Engineer: The target is Lsr2 protein from Nocardiaceae, which may be shown here as a single domain: MIIRISDLEVTVHESDDLNRMHVESDSDHIAIDTALRSSGLGHLGEENSVVLDTAALRSRCTDPTPDWERRWAAMMDYATKKGWTRDGGRSIVAHIESQ
The starting minibinder, and the first parent, is: SAAAERAMREAARRVIREALEEKMLKVESEEEAERLVEEAYEALFRRDYRRASELLSEHYLSEGARRFGLSEEQTIASIVVRVRLEYKRIRRAA

This is the structural model for those sequences.
Amino acid sequence: MIIRISDLEVTVHESDDLNRMHVESDSDHIAIDTALRSSGLGHLGEENSVVLDTAALRSRCTDPTPDWERRWAAMMDYATKKGWTRDGGRSIVAHIESQ
Amino acid sequence: SAAAERAMREAARRVIREALEEKMLKVESEEEAERLVEEAYEALFRRDYRRASELLSEHYLSEGARRFGLSEEQTIASIVVRVRLEYKRIRRAA
């Protein structure tokens, strides 16, 4: 899953690929934070990362397969074990990568 | 370009006037409203989102934000994005 942020707009791509998650952007951190807060998706995190609201992110995913919800739950369990969740699992941390 | 700058100014005016009506921003006078528009569009035209957010935060009014369940930070961010989107709409129509 790729959360693309450009020109203060947020788009979600590859929502069926739950084996990875990152933000793709060439915007500065203030622009990324502004786009995420405006869309209700989250905010800038620490160390070149973002904190994403999992319910809001999930609502932006189009599920092309019948088992997507099960795979989402498995991804969230994995992220929790790795220490990538916040706020009791209400948020997930993703790294920012250049386009 | 002069056309791009005029479009940003018009976008900022429209969105800031809407935010005032929504009680997400406040001003003490019409002169203050126009000053806010002028300063905000200049910052947004040069993509200085920190400056634009600081300017708008100085005029923040929680009444409108609470009706929509928004934090101050979310409210200010939404105004910035609305200006950018309106700018694009004006440029596309020209």
All structures here are computed, and each effect on binding is a calculated score, not a laboratory measurement. The first candidate carries Y49Q + E73D. What do the old residues do?

Analyst: In the parent, binder Y49 on helix 3 lies against target L8 and A31, while binder E73 on helix 5 rests on target R37. The pair is predicted to impair binding severely, so the parent stays. The model finds no placement it trusts, so new contacts can't be read. Glutamine lacks tyrosine's aromatic ring, which probably matters beside L8 and A31, but the two replacements can't be separated.

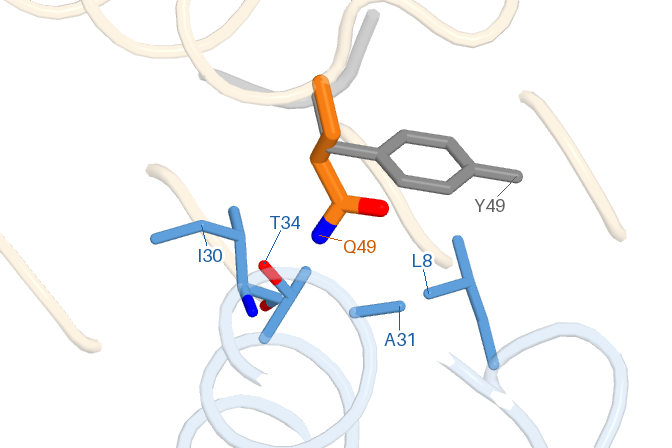
Binder replacement Y49Q laid onto the parent's pose, with the old side chain gray, the new one orange and target residues L8, I30, A31 and T34 blue. Throughout, dashed lines are the polar contacts of just the one model drawn; some don't hold up in repeat predictions, and the text doesn't count them.

Engineer: The next candidate is E73M + K88T, both on helix 5. What is being replaced?

Analyst: Binder E73 sits against target R37, and binder K88 forms salt bridges with target D7 and E9. Predicted affinity is far lower, and the parent is kept. Again there is no reliable pose to inspect. Both replacements remove a charge that faces an opposite charge on the target, a plausible reason for the loss, though their shares remain unknown.

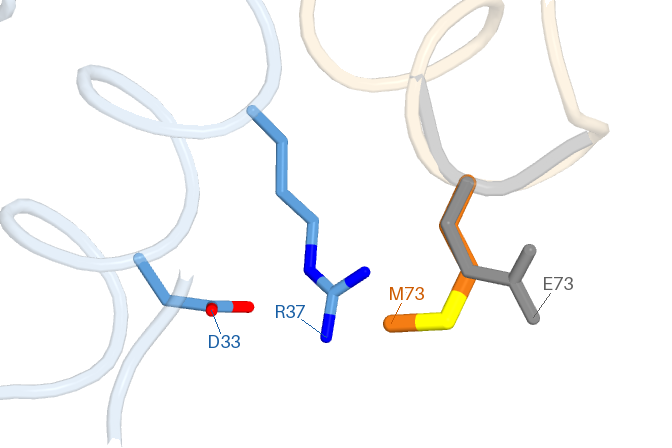
Binder replacement E73M laid onto the parent's pose, near target residues D33 and R37.

Engineer: Now Y49W + S78N. One swaps an aromatic for a larger aromatic, and the other changes a small polar residue on helix 5.

Analyst: Y49 still covers target L8 and A31, and binder S78 only grazes target S38. This candidate is predicted to weaken binding by a wide margin, so neither replacement is carried forward. The predicted complex is too uncertain to show what W49 or N78 touches. Tryptophan keeps the aromatic character but adds bulk, which may not fit here; the asparagine could also contribute.

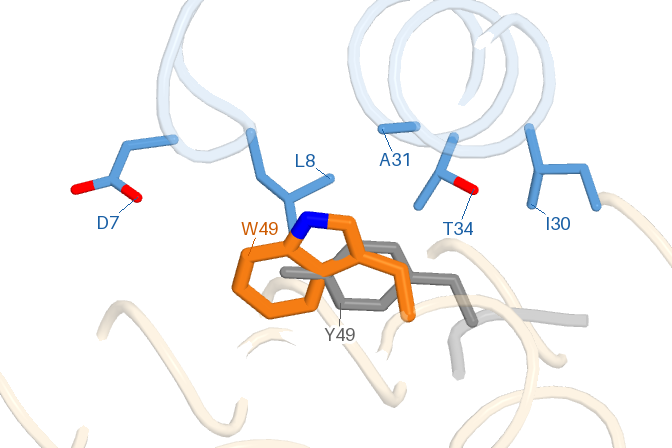
Binder replacement Y49W, shown with target residues D7, L8, I30, A31 and T34.

Engineer: R47F + R50Q takes away two positive charges. Where are they?

Analyst: Binder R47 is in a loop and makes a salt bridge with target D7. Binder R50, on helix 3, lies along target I30. The double replacement is predicted to be deleterious, though the drop is less severe than in the earlier candidates. The parent is unchanged. No dependable new contacts emerge. Phenylalanine can't pair with D7's charge, which may explain part of the loss, but R50Q isn't tested separately.

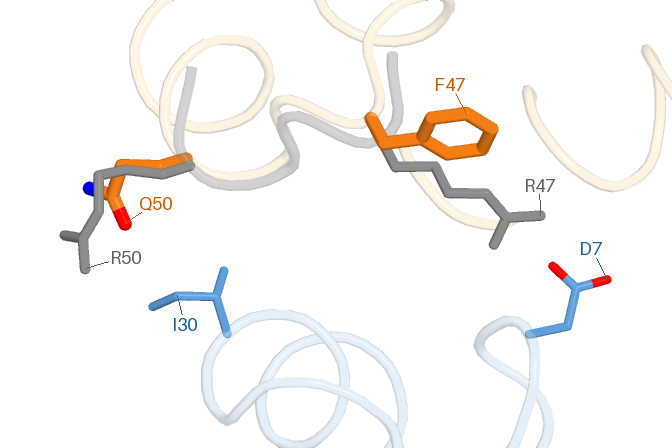
Binder replacements R47F and R50Q, shown with target residues D7 and I30.

Engineer: S78R + R84F adds one arginine to helix 5 and removes another. What does the parent have there?

Analyst: S78 has only marginal contact with target S38. Binder R84 does two jobs: it forms a salt bridge with target D7 and lies against target L8. The pair is predicted to improve binding, and this candidate becomes the new parent. R78 now rests firmly on S38, and F84 keeps the contact with L8. The salt bridges from R84 and R47 to D7 are both absent from this model. Greater reach at 78 and a nonpolar ring beside L8 may outweigh them, but the pair doesn't show which replacement helps.

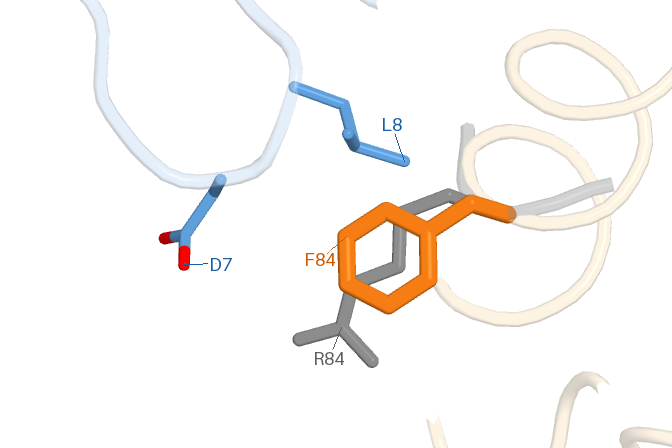
Binder replacement R84F, shown with target residues D7 and L8.

Engineer: From that parent, R50L + Q74M puts nonpolar side chains at two polar positions. What do those residues touch?

Analyst: R50 lies on target I30, and binder Q74, on helix 5, rests on target R37. Binding is predicted to weaken greatly, and the parent holds. The new side chains have no trustworthy placement. Leucine might seem suited to I30, so nonpolar matching alone evidently doesn't settle the result. Methionine gives up glutamine's polarity near a charged arginine, which is one possible cause.

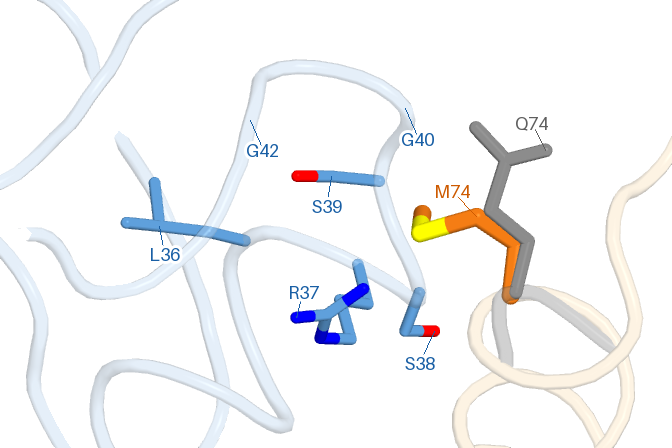
Binder replacement Q74M laid onto the parent's pose, near target residues L36, R37, S38, S39, G40 and G42.

Engineer: A77Q is a single replacement on helix 5. What does the alanine do?

Analyst: Binder A77 nestles against target T34, R37 and S38, so this small side chain sits at a busy point of the interface. The replacement is predicted to be strongly deleterious, and the parent keeps its alanine. With nothing else changed, the loss belongs to A77Q. The model gives no reliable view of Q77, but glutamine's extra size is a likely problem where alanine already sits close to the target.

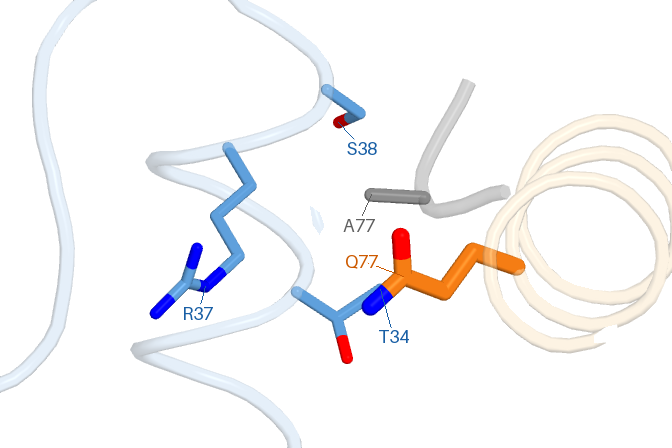
Binder replacement A77Q, shown with target residues T34, R37 and S38.

Engineer: E73W is also tested alone. Could a large aromatic lie over the target's arginine?

Analyst: E73 already contacts R37, bringing a negative charge to a positive one. With tryptophan there, predicted affinity is much lower, and the parent stays as it is. No confident arrangement shows where W73 goes. This is a clean test of the position: tryptophan has no negative charge to offer R37 and is much bulkier, and either difference could account for the loss.

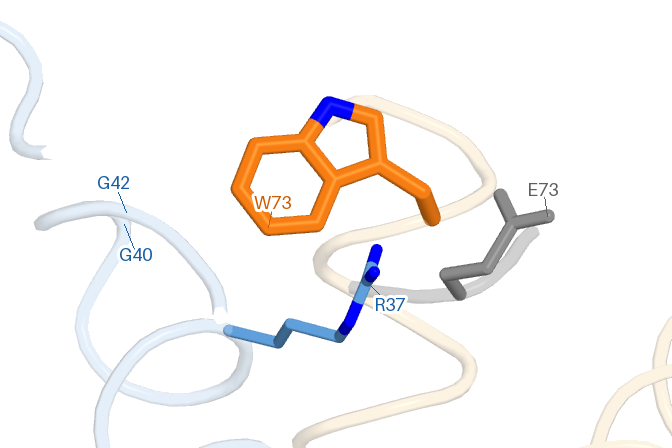
Binder replacement E73W, shown with target residues R37, G40 and G42.

Engineer: F84Y + L85R changes two neighbors on helix 5. What is their starting point?

Analyst: In the current parent, F84 lies against target L8, and binder L85 touches target E9. The pair is predicted to strengthen binding, and both replacements pass into the new parent. Y84 keeps the contact with L8, while R85 forms a salt bridge with E9. K88 loses its own salt bridge with E9. The new opposite-charge pairing at R85 is a reasonable explanation, but any benefit from Y84 can't be split off.

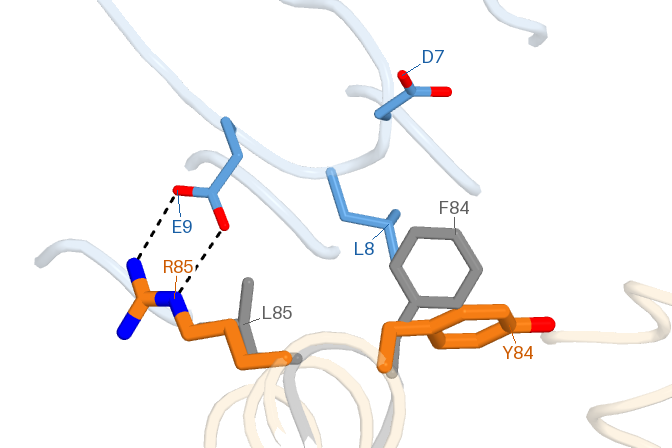
Binder replacements F84Y and L85R, shown with target residues D7, L8 and E9.

Engineer: R78S restores the starting residue at position 78 and changes nothing else. What is at stake?

Analyst: R78 rests on target S38. Changing it back is predicted to impair binding, so the arginine remains in the parent. S78 has only a faint contact with S38. This isolates the position: in this parent, arginine is predicted to be the better choice, probably because its longer side chain covers more of the target.

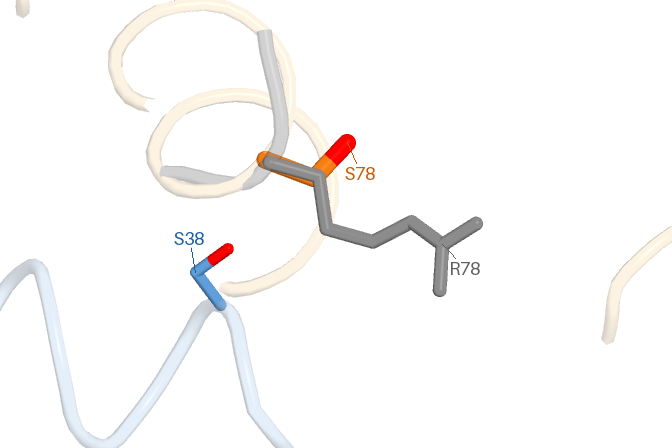
Binder replacement R78S, shown with target residue S38.

Engineer: R78E + V83I reverses the charge at 78 and slightly enlarges a nonpolar residue on the same helix. Does V83 touch the target?

Analyst: V83 has no steady contact with the target, whereas R78 sits on S38. The candidate is predicted to bind far more weakly, and the parent is retained. Its interface can't be modelled with confidence. Glutamate is shorter than arginine and carries the opposite charge, so R78E is a natural suspect, but V83I hasn't been ruled out.

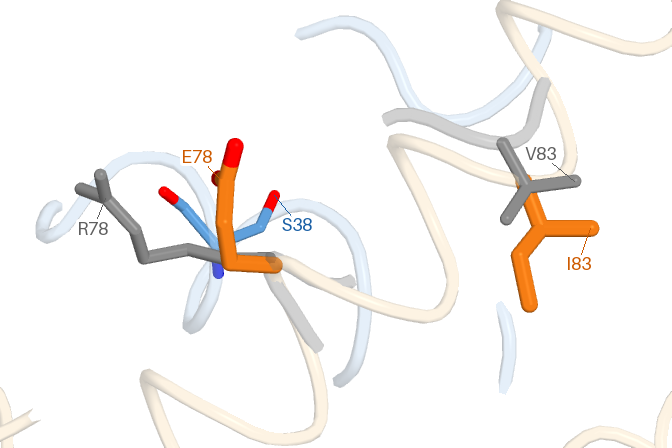
Binder replacements R78E and V83I, shown with target residue S38.

Engineer: S53I is a lone replacement on helix 3, polar to nonpolar. Does the serine contribute anything?

Analyst: Binder S53 has no lasting contact with the target in the parent. Replacing it is predicted to be beneficial, and I53 joins the new parent. The isoleucine makes light contact with target I30 and T34. A nonpolar side chain beside I30 is plausible chemistry for the gain, though such slight contacts may not explain all of it.

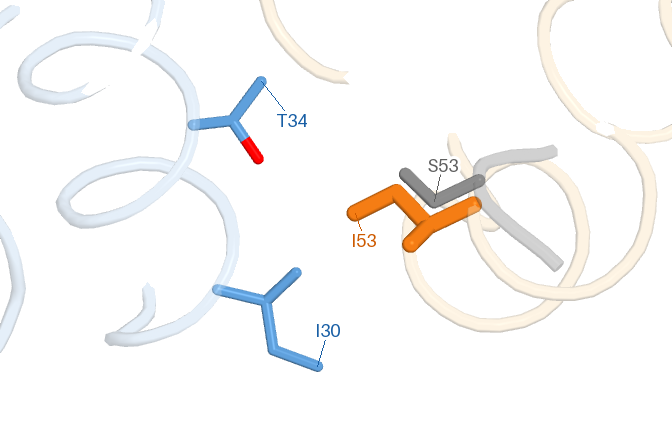
Binder replacement S53I, shown with target residues I30 and T34.

Engineer: R50I + A77H revisits two positions. What do they hold now?

Analyst: R50 still lies on I30, and A77 still fits against T34, R37 and S38. This candidate is predicted to be highly deleterious, so the parent survives. Neither new side chain has a dependable position. Histidine is much larger than alanine, which may be too much for that close contact; R50I may add to the loss, but its effect isn't isolated.

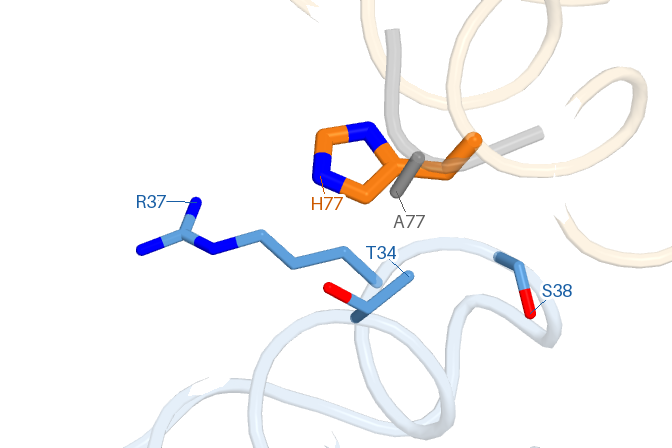
Binder replacement A77H, shown with target residues T34, R37 and S38.

Engineer: A77P + R78F places a proline in helix 5 next to a new aromatic. Which contacts are involved?

Analyst: A77 meets T34, R37 and S38, and R78 covers S38. Predicted affinity falls sharply, and the parent isn't replaced. Here the contacts can be read: P77 still touches all three target residues, but F78 barely reaches S38, and both E73 and Q74 lose R37. Proline commonly disrupts helices, which could explain the losses nearby, though R78F may share the blame.

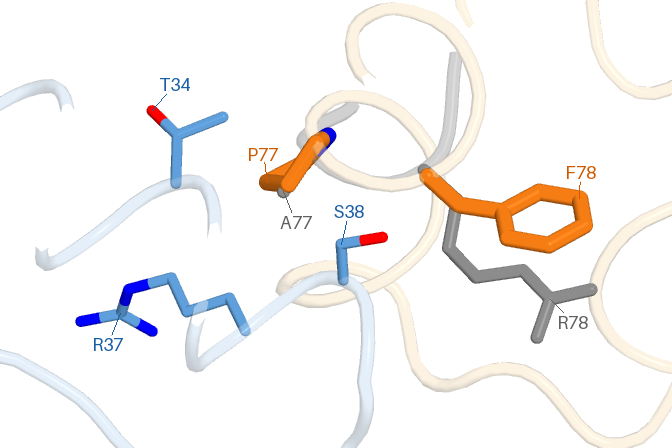
Binder replacements A77P and R78F, shown with target residues T34, R37 and S38.

Engineer: A77W is tested by itself, the largest side chain at this position. What does it displace?

Analyst: It displaces the same alanine, set against T34, R37 and S38. Binding is predicted to suffer badly, and A77 stays in the parent. No credible pose is available for W77. Since this is the only change, the loss is due to the tryptophan, most simply because of its bulk.

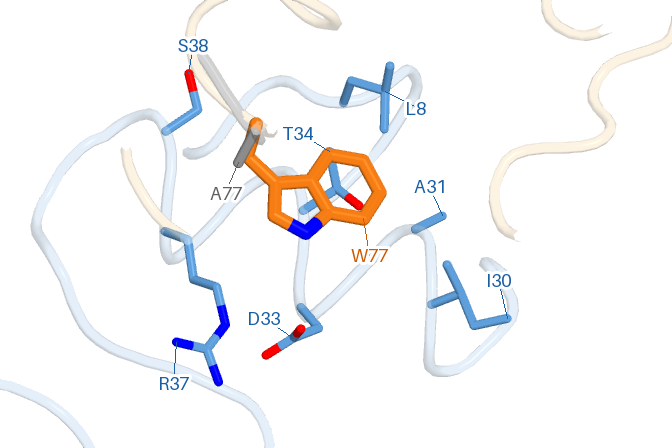
Binder replacement A77W laid onto the parent's pose, near target residues L8, I30, A31, D33, T34, R37 and S38.

Engineer: Q74N + A77V makes smaller changes: a shorter amide and a modestly larger nonpolar residue. What do the originals do?

Analyst: Q74 rests on R37, and A77 touches T34, R37 and S38. Even so, the pair is predicted to weaken binding heavily, and the parent remains. The new contacts are unresolved. Asparagine may reach R37 less well, and valine may already be too large, but this candidate can't tell the two effects apart.

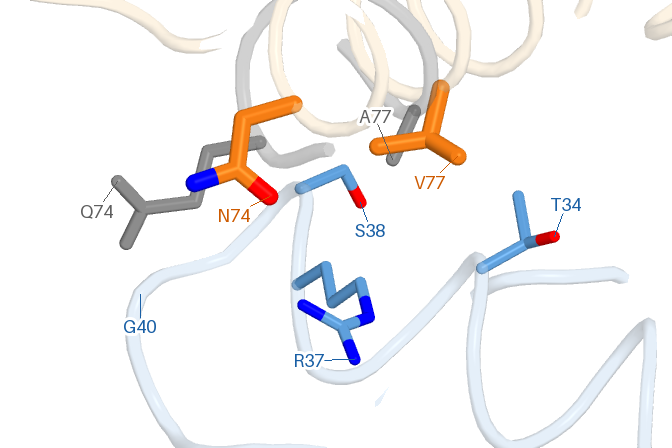
Binder replacements Q74N and A77V, shown with target residues T34, R37, S38 and G40.

Engineer: E73D + R78S keeps the negative charge at 73 but shortens it, and brings serine back at 78. What do the parent residues contribute?

Analyst: E73 lies against R37, and R78 against S38. The combination is predicted to impair binding greatly, so the parent stands. D73 still touches R37 and even gains a salt bridge with it, and K88 regains one with E9. Against that, S78 hardly meets S38, and Q74 loses R37. The added salt bridges make so large a drop hard to explain from contacts alone.

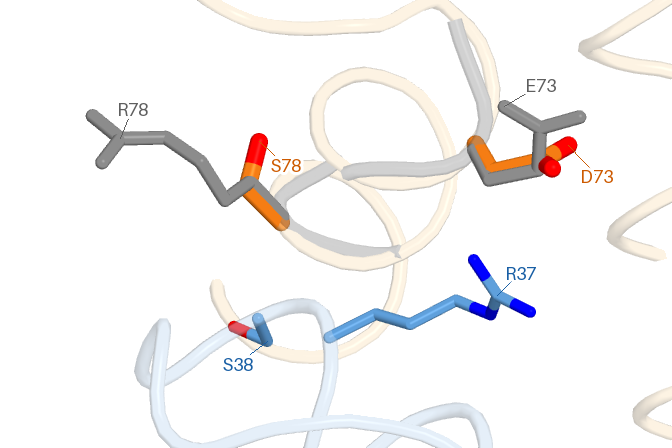
Binder replacements E73D and R78S, shown with target residues R37 and S38.

Engineer: Which design is the overall best, and how does it differ from the start?

Analyst: It is the parent that gained S53I, which also carries S78R, R84Y and L85R. It is predicted to bind far better than the start, with a confidently modelled interface. R47 again has its salt bridge with D7 in this model.
Final design: SAAAERAMREAARRVIREALEEKMLKVESEEEAERLVEEAYEALFRRDYRRAIELLSEHYLSEGARRFGLSEEQTIARIVVRVYREYKRIRRAA

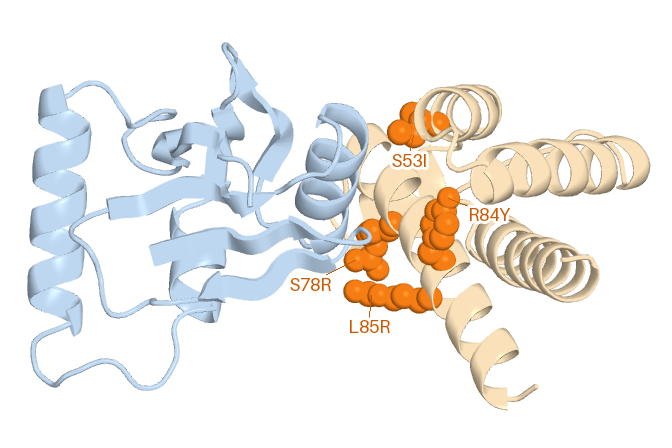
The whole final complex, with the target pale blue, the binder pale orange and the side chains that differ from the start shown as orange spheres.

Engineer: What does this target want from a binder?

Analyst: The predictions favor a small residue at 77, where helix 5 meets T34, R37 and S38. Every replacement tried there scores far worse, and glutamine and tryptophan do so alone. Next to it, they favor glutamate at 73 and glutamine at 74, facing R37. Tryptophan at 73 is clearly disfavored; the other evidence at these two positions comes from paired changes. Arginine at 78 is preferred over serine for covering S38.

Near the target's acidic D7 and E9, positive side chains at 47, 85 and 88 make sense, though each was tested only alongside another replacement. At 84, an aromatic beside L8 appears in both improved pairs, without proof that it drives either gain. On helix 3, keep Y49 against L8 and A31 and R50 on I30, again with some doubt because their replacements were always paired. Isoleucine at 53, tested alone, is favored near I30 and T34. The main things to avoid are bulk at 77 and the loss of charges that face opposite charges on the target.